Interviewer: The binder covers a surface made mostly of strands on a Pseudomonadota protein with a spore coat protein U/FanG domain. The target is: MRLSTAALAAILAAAPAAAAEIDNVRSLDLEVRGRIAEHCAMGSAGDMDFGDITRPGLAVTAQLQLDCNVPFTMSIKALNGGLAHAQMPMGQGPYAGTLPYNIGVRMPIRRPQAATLSKEFESRQLLSGPAFSTNEGIATEGMTLAINLGTASGEAGLLAGNYSETITITITPN

The starting 68-residue minibinder is: MKNIKVKEKEKEKEFEKNGKKYTLKIKKREIIDLDTGEIIKEEVKELYDEDGRLLTAEFSFYRLMRLQ

Structure prediction before any mutation:
């Protein structure tokens, strides 16, 4: 007479394992949820509108993507230290060739409580690439740049023509 | 309705220095206003080590404007 060995194996495997696995699953779920990977990313700006920059006191804001869950240092460097005329950045006669601006940074941080990191610079100060730390804070909710155009130094205003600037923002995790 | 042209480009480069492997990711975007000739250029550079950790990231913003 052949015994039903398959019936013995099926009974033993099904019943005890299912009951034990339910209790262990609740325990394991708590342990897995405690793991958070480091990440840090900075993205492009959204819409930026500088408006009519020939008017004194013009203010423009831009929202930059920033999602960094580790502390970091940020630096801001400008190529020209002002919005510079392509041919005559030093000006010509009574006309100025470079328009100064101020730049403000507002960055929501958590340390672990929420706070806002704020820094302001004159455009000329950006030539040296000033840097600042989040001081153990993290920034996962982007940042705001606020740019306020100043006034031309020349008696007659700005030279007509093409003007440019490059602003570089660098982050380095600590 | 604005009359603009948008160009986007992405690159990824791997290289070695002093026996260590690095990855450089570059994203570029250029926006041209076809009516005024004004230009915006954006560039994001991210440098990673061989463990996938970010060593540095740069966001560069260029603006070319005409003033009358």
């Amino acid at each position: 007479m052949r015994l039903s060995t398959a019936a013995l194996a099926a009974i033993l495997a099904a019943a005890p394992a299912a009951a034990a696995e339910i209790d262990n699953v609740r325990s394991l779920d708590l342990e897995v949820r405690g793991r958070i990977a480091e990440h840090c990313a900075m993205g492009s700006a959204g819409d930026m509108d500088f408006g009519d920059i020939t008017r004194p006191g013009l203010a423009v804001t831009a929202q930059l993507q920033l999602d960094c869950n580790v502390p970091f240092t940020m630096s801001i460097k400008a190529l020209n230290g002002g919005l510079a005329h392509a041919q005559m950045p030093m000006g010509q006669g009574p006309y100025a060739g470079t328009l100064p601006y101020n730049i403000g940074v507002r960055m929501p941080i958590r340390r672990p409580q929420a706070a806002t990191l704020s820094k302001e610079f004159e455009s000329r100060q950006l030539l040296s690439g000033p840097a600042f730390s989040t001081n153990e804070g993290i920034a996962t909710e982007g940042m705001t740049l606020a740019i306020n155009l100043g006034t031309a130094s020349g008696e007659a205003g700005l030279l007509a023509g093409n003007y440019s600037e490059t602003i570089t923002i660098t982050i380095t995790p600590n | 309705m604005k009359n603009i042209k948008v160009k986007e480009k992405e690159k990824e480069k791997e290289f070695e220095k002093n026996g260590k492997k690095y990855t450089l990711k570059i994203k570029k975007r250029e926006i041209i206003d076809l009516d005024t000739g004004e230009i915006i250029k954006e560039e994001v550079k991210e440098l990673y080590d061989e463990d996938g950790r970010l060593l540095t990231a740069e966001f560069s913003f260029y603006r070319l404007m005409r003033l009358q």

How do they meet?

Designer: The binder's fourth strand pairs with the target's G161 to I171 through backbone hydrogen bonds, while other contacts reach the target's E38 to M48. All structures and outcomes here are computed, not measured.

Interviewer: Take V44->Y/A57->T. Binder V44 rests on target G43, and A57 pairs with and packs against target I171. What happens to complex formation?

Designer: It is predicted to be disfavoured. Y44 hydrogen-bonds to target M42 and T57 keeps the I171 contacts, but binder R53 loses its salt bridge to target E38, which may offset the gain. The start remains the running best.

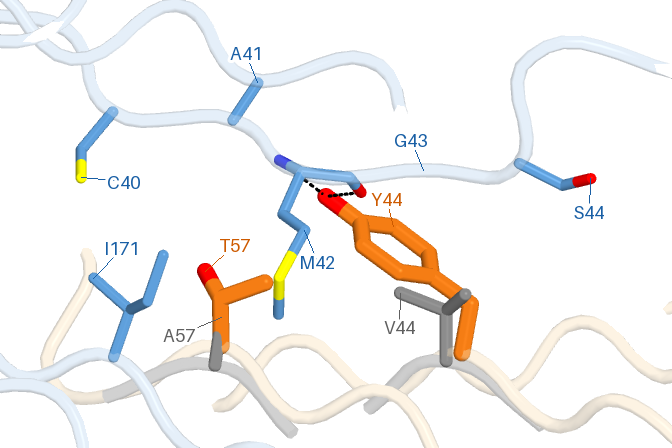
A57->T and V44->Y near target M42, G43 and I171, with old side chains gray, new ones orange and target residues blue. Each close-up shows one of several predicted models, with close polar atoms joined by dashes; a bond that most other predictions lack is treated as absent in the text.

Interviewer: In E46->K/S60->I/Y62->E/R66->F, S60 hydrogen-bonds to target T168, Y62 lies on target S164, and the other two only graze the target. Does the hold change?

Designer: Yes, it is predicted to weaken greatly, with no reliable pose. Isoleucine cannot make serine's hydrogen bond and glutamate lacks tyrosine's ring, but no single change can be blamed.

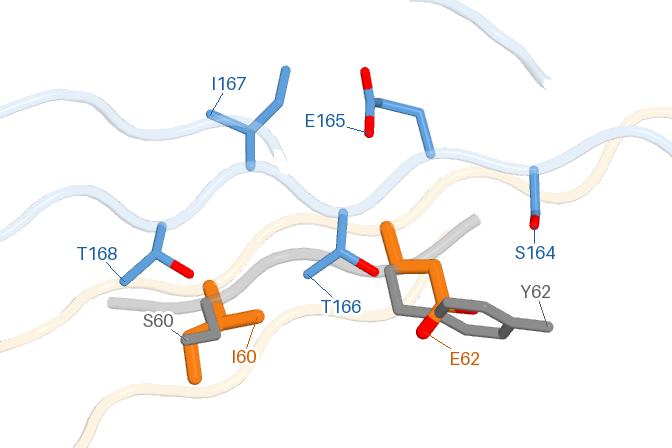
S60->I and Y62->E beside target S164 to T168.

Interviewer: How would you classify L55->H/A57->V/R63->K/Q68->A? A57 and R63 pair with target I171 and E165, while L55 and Q68 make little contact.

Designer: Neutral for predicted affinity, so it is not kept. Both backbone pairings survive, V57 reaches target M42, and A68 meets target L158 and A160. Contacts lost elsewhere may cancel these gains.

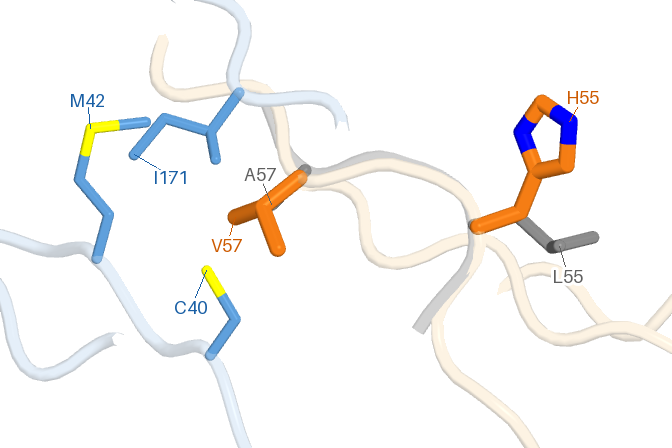
A57->V and L55->H with target C40, M42 and I171.

Interviewer: Consider T56->D/F59->E/L64->A/M65->I. T56 bonds to target I171, F59 packs on target M42, S44 and L64, and binder L64 and M65 touch target N162 and I53. How does the complex fare?

Designer: Its formation is predicted to be strongly disfavoured, and no dependable pose emerges. Putting a charge where F59 met hydrophobic side chains is a plausible cause, though it is not isolated.

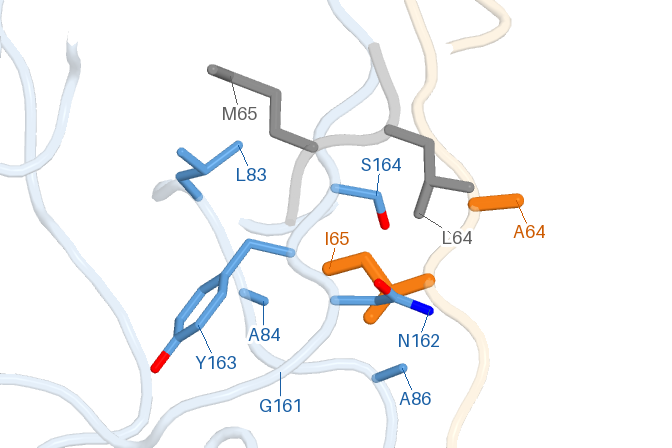
M65->I and L64->A laid onto the running best's pose, near target L83 and G161 to S164.

Interviewer: R53->L/A57->S alters the salt bridge to target E38 and the alanine against target I171. Does the binder hold on differently?

Designer: Yes, the model has it losing hold. S57 keeps the I171 contacts, but L53 only brushes E38. The missing charge pair may matter, or a hydroxyl may suit the greasy I171 poorly.

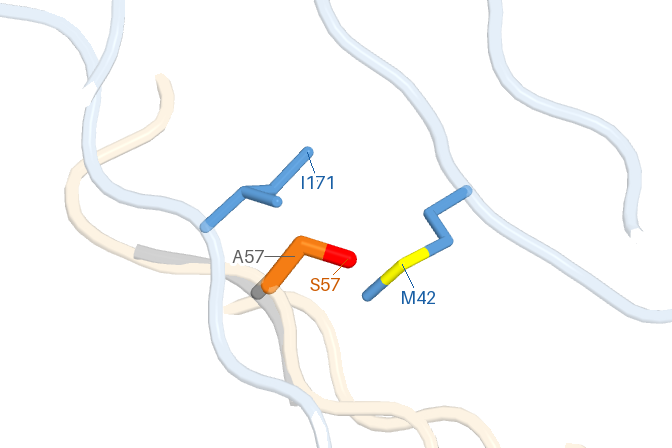
A57->S beside target M42 and I171.

Interviewer: Is E42->P/F59->Y/R63->E/M65->Y enhancing, neutral or detrimental? On the target, E42 touches S44, F59 sits against M42 and L64, R63 pairs with E165, and M65 packs on I53.

Designer: Highly detrimental in the prediction, with no trustworthy pose. Proline can disrupt a strand, and the tyrosines may crowd their sites, but these effects cannot be separated.

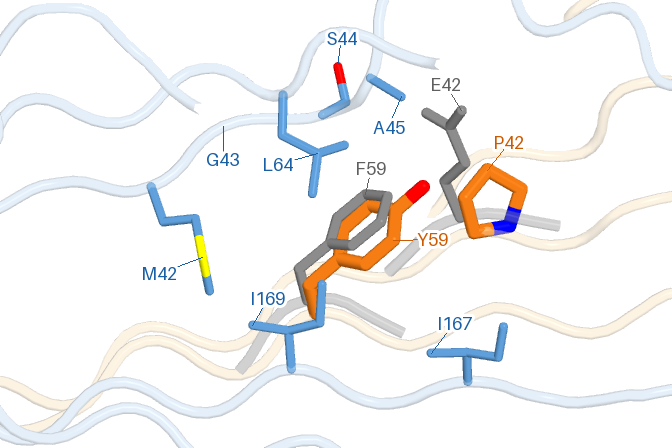
F59->Y and E42->P laid onto the running best's pose, near target M42 to A45, L64, I167 and I169.

Interviewer: With E58->L/Y62->N, the old glutamate lies across target T168 and T170, and the tyrosine on target S164. What do you expect for complex formation?

Designer: It is predicted to be heavily disfavoured. L58 touches the same threonines, and N62 trades S164 for hydrogen bonds to target E165 and T166. Losing the ring may be costly, but the contacts hardly explain so large a drop.

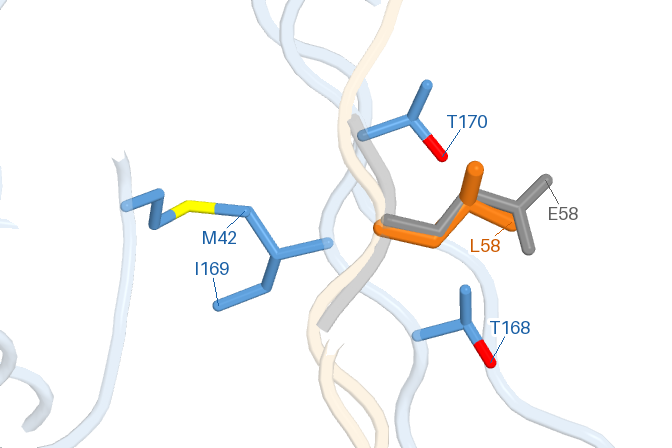
E58->L with target M42 and T168 to T170.

Interviewer: A57->K/S60->Q lengthens the side chains touching target I171 and T168. Is the grip any different?

Designer: Yes, it is predicted to be far weaker. K57 adds a hydrogen bond to target M42's backbone, and Q60 keeps the T168 bond, while binder R53's salt bridge disappears. A charge between M42 and I171 probably costs more to strip of water than its bond repays.

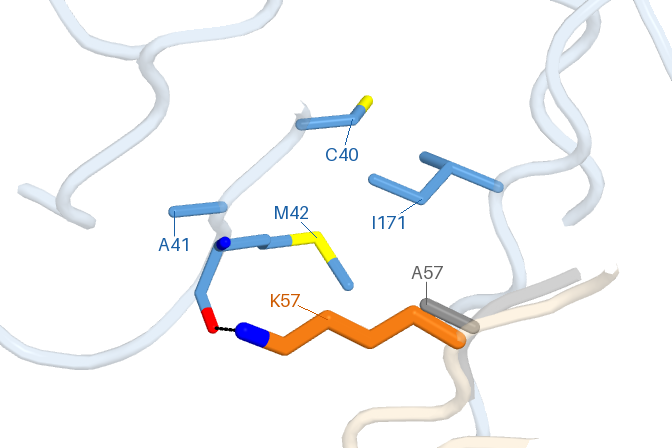
A57->K among target C40, A41, M42 and I171.

Interviewer: Where do you place A57->F/E58->W, replacing the residues against target I171 and the T168 and T170 pair?

Designer: As severely detrimental to computed affinity. The pose becomes uncertain, perhaps because one or both rings are too bulky for the strands to pair.

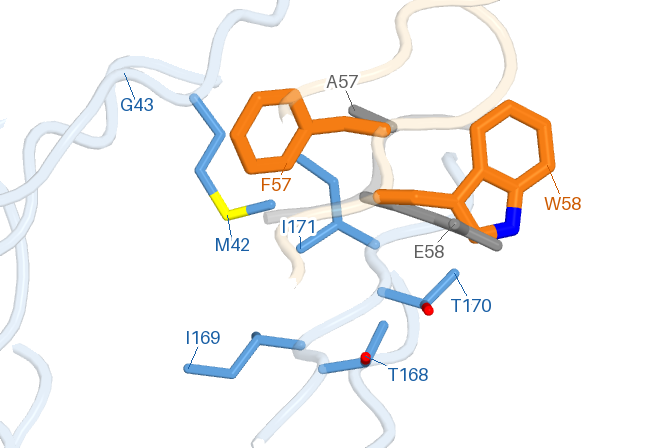
A57->F and E58->W laid onto the running best's pose, near target M42, G43 and T168 to I171.

Interviewer: In R29->K/A57->L, R29 hydrogen-bonds to target A45's backbone, and A57 again sits on target I171. How does complex formation respond?

Designer: It is predicted to be favoured, and this becomes the running best. K29 has no stable contact, whereas L57 packs on target A41, M42 and I171 and keeps the backbone pairing. Leucine likely fills a hydrophobic space that alanine left open, although the changes were not tried separately.

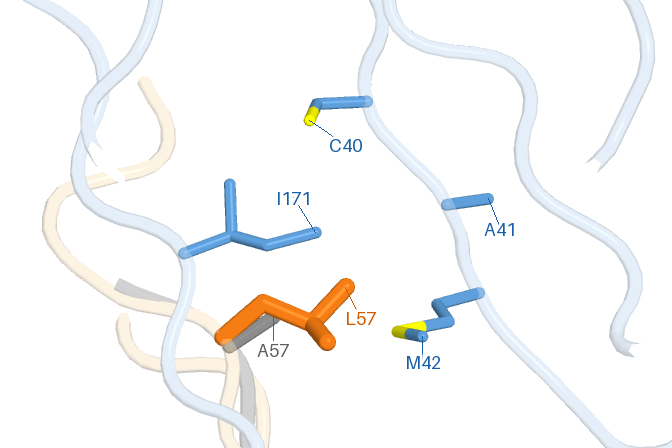
A57->L among target C40, A41, M42 and I171.

Interviewer: From there, take I31->V/L54->E/L57->E/L67->Q. On the target, I31 touches F50, L54 meets C40 and P173, L57 meets M42 and I171, and L67 meets L158 and Y163. Does the hold change?

Designer: Yes, it falls sharply in the prediction, leaving no credible pose. Polar or charged groups replace leucines at hydrophobic sites, which probably makes burial unfavourable.

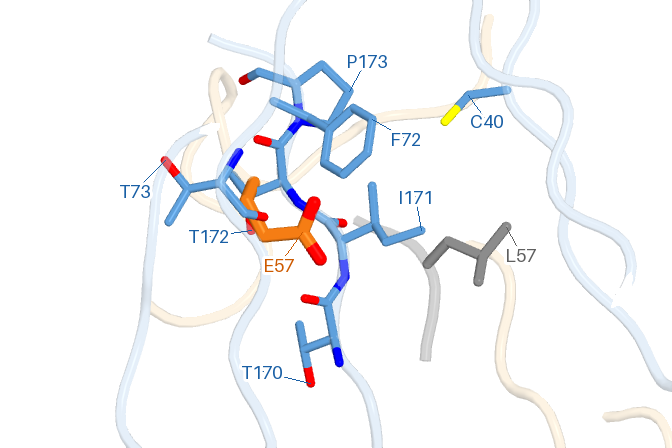
L57->E laid onto the running best's pose, near target C40, F72, T73 and T170 to P173.

Interviewer: How do you class V44->A/Q68->K? The old residues just skim target M42 and A160.

Designer: Detrimental to predicted affinity. The new ones skim the same residues, so contacts don't explain it. Alanine favours strands less than valine does, which might affect the binder's own fold.

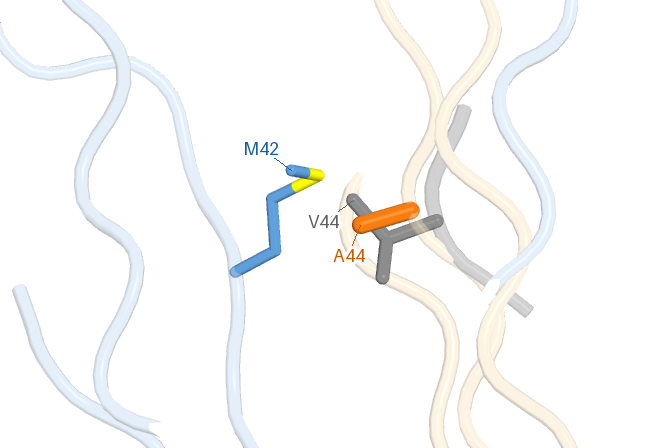
V44->A beside target M42.

Interviewer: What about I40->R/S60->L/F61->Q/L67->W? On the target, I40 touches F50, S60 bonds to T168, F61 packs on L145 and I167, and L67 on L158 and Y163.

Designer: Complex formation is predicted to be much less favourable. R40 still touches F50 and W67 adds target P56, but L60 loses the T168 bond and Q61 keeps only its backbone pairing. Losing the hydrophobic packing at 61 is a likely contributor.

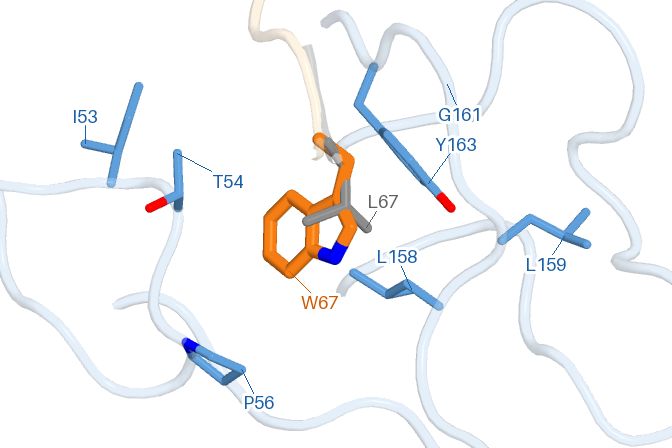
L67->W near target I53, P56, L158 and Y163.

Interviewer: I31->M/L67->I changes the residue on target F50 and the one on target L158 and Y163. Does it hold differently?

Designer: Not really; the predicted hold is about the same, and the running best stands. Those contacts persist, and I67 also reaches target I53. Both sites seem to tolerate these hydrophobic swaps.

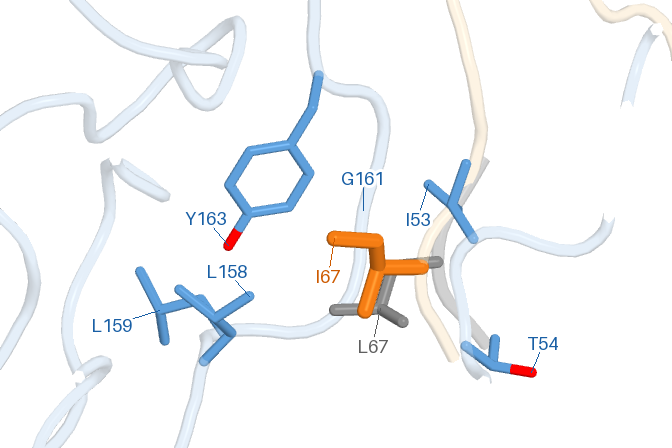
L67->I near target I53, L158 and Y163.

Interviewer: Classify L54->F/S60->T/F61->M/L67->I. On the target, L54 touches C40 and P173, S60 bonds to T168, F61 meets L145 and I167, and L67 meets L158 and Y163.

Designer: Enhancing, by the prediction, and all four changes carry forward. F54 adds target V70 and I171, plus a backbone hydrogen bond to target E38. M61 adds target L64, I67 keeps leucine's contacts, and T60 makes only faint contact. Fuller hydrophobic packing at 54 and 61 probably helps, though neither is isolated.

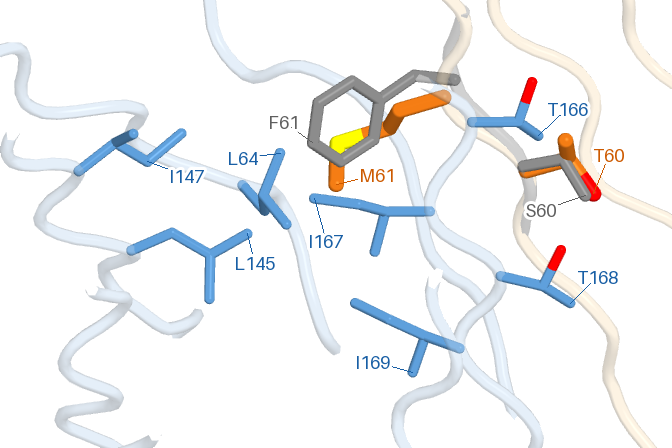
F61->M and S60->T with target L64, L145, I147 and T166 to I169.

Interviewer: In I39->L/E46->S, I39 grazes target F50 and E46 rests on target A41. What is the effect on complex formation?

Designer: It is predicted to be essentially unaffected, so the variant is not kept. L39 has no lasting contact and S46 only brushes target C40, suggesting that both positions are peripheral.

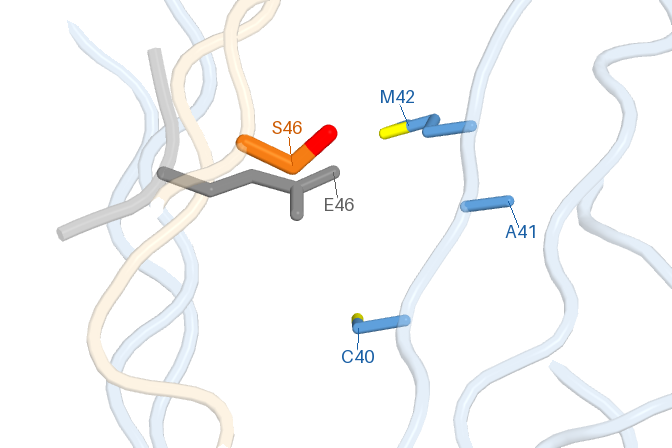
E46->S beside target C40, A41 and M42.

Interviewer: With E42->Y/E58->Y, E42 hydrogen-bonds to target S44 and packs on target M48, while E58 lies on target T168. Does the binder hold on differently?

Designer: Yes, it is expected to lose much of its hold, and no convincing pose remains. Either ring may fit poorly here. Every variant replacing E58 with a hydrophobic or aromatic residue fares badly, though always alongside another change.

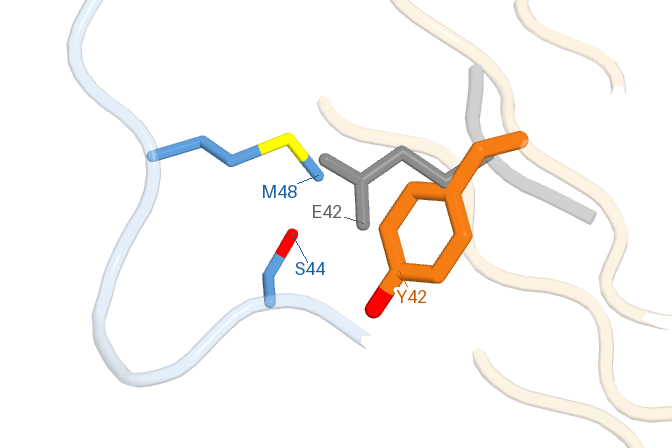
E42->Y laid onto the running best's pose, beside target S44 and M48.

Interviewer: Which design is best overall?

Designer: The one carrying R29->K/L54->F/A57->L/S60->T/F61->M/L67->I, with a confidently modelled interface and far better predicted binding than the start. Its sequence is: MKNIKVKEKEKEKEFEKNGKKYTLKIKKKEIIDLDTGEIIKEEVKELYDEDGRFLTLEFTMYRLMRIQ

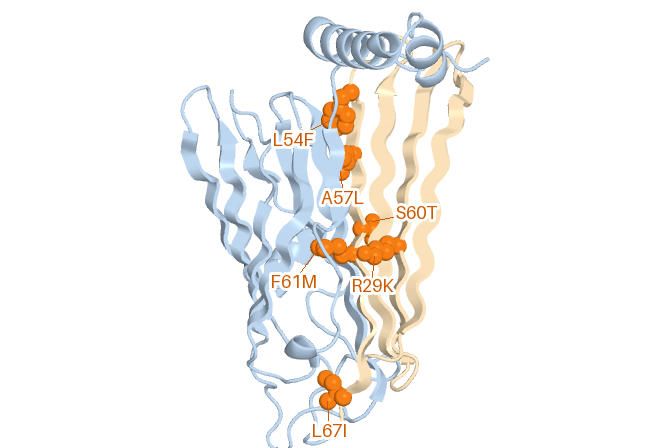
The whole final complex, target pale blue and binder pale orange, with side chains that differ from the start as orange spheres.

Interviewer: What does this target want from a binder?

Designer: The predictions favour a strand paired with the target's G161 to I171, with hydrophobic side chains at binder positions 57, 59, 61, 65 and 67. Leucine suits 57, between target M42 and I171. Phenylalanine at 59 and methionine at 61 meet target L64 and its neighbours, methionine at 65 meets target T54 and L83, and leucine or isoleucine at 67 covers target L158 and Y163. Phenylalanine at 54 extends the packing to target V70 and P173, while binder I31 and I40 cover target M48 and F50.

On the strand's other face, the predictions favour keeping E58, a small serine or threonine at 60, and Y62. They argue against charged or polar groups at the hydrophobic sites and against added rings at binder 42, 57 or 58, although all that evidence comes from combined changes.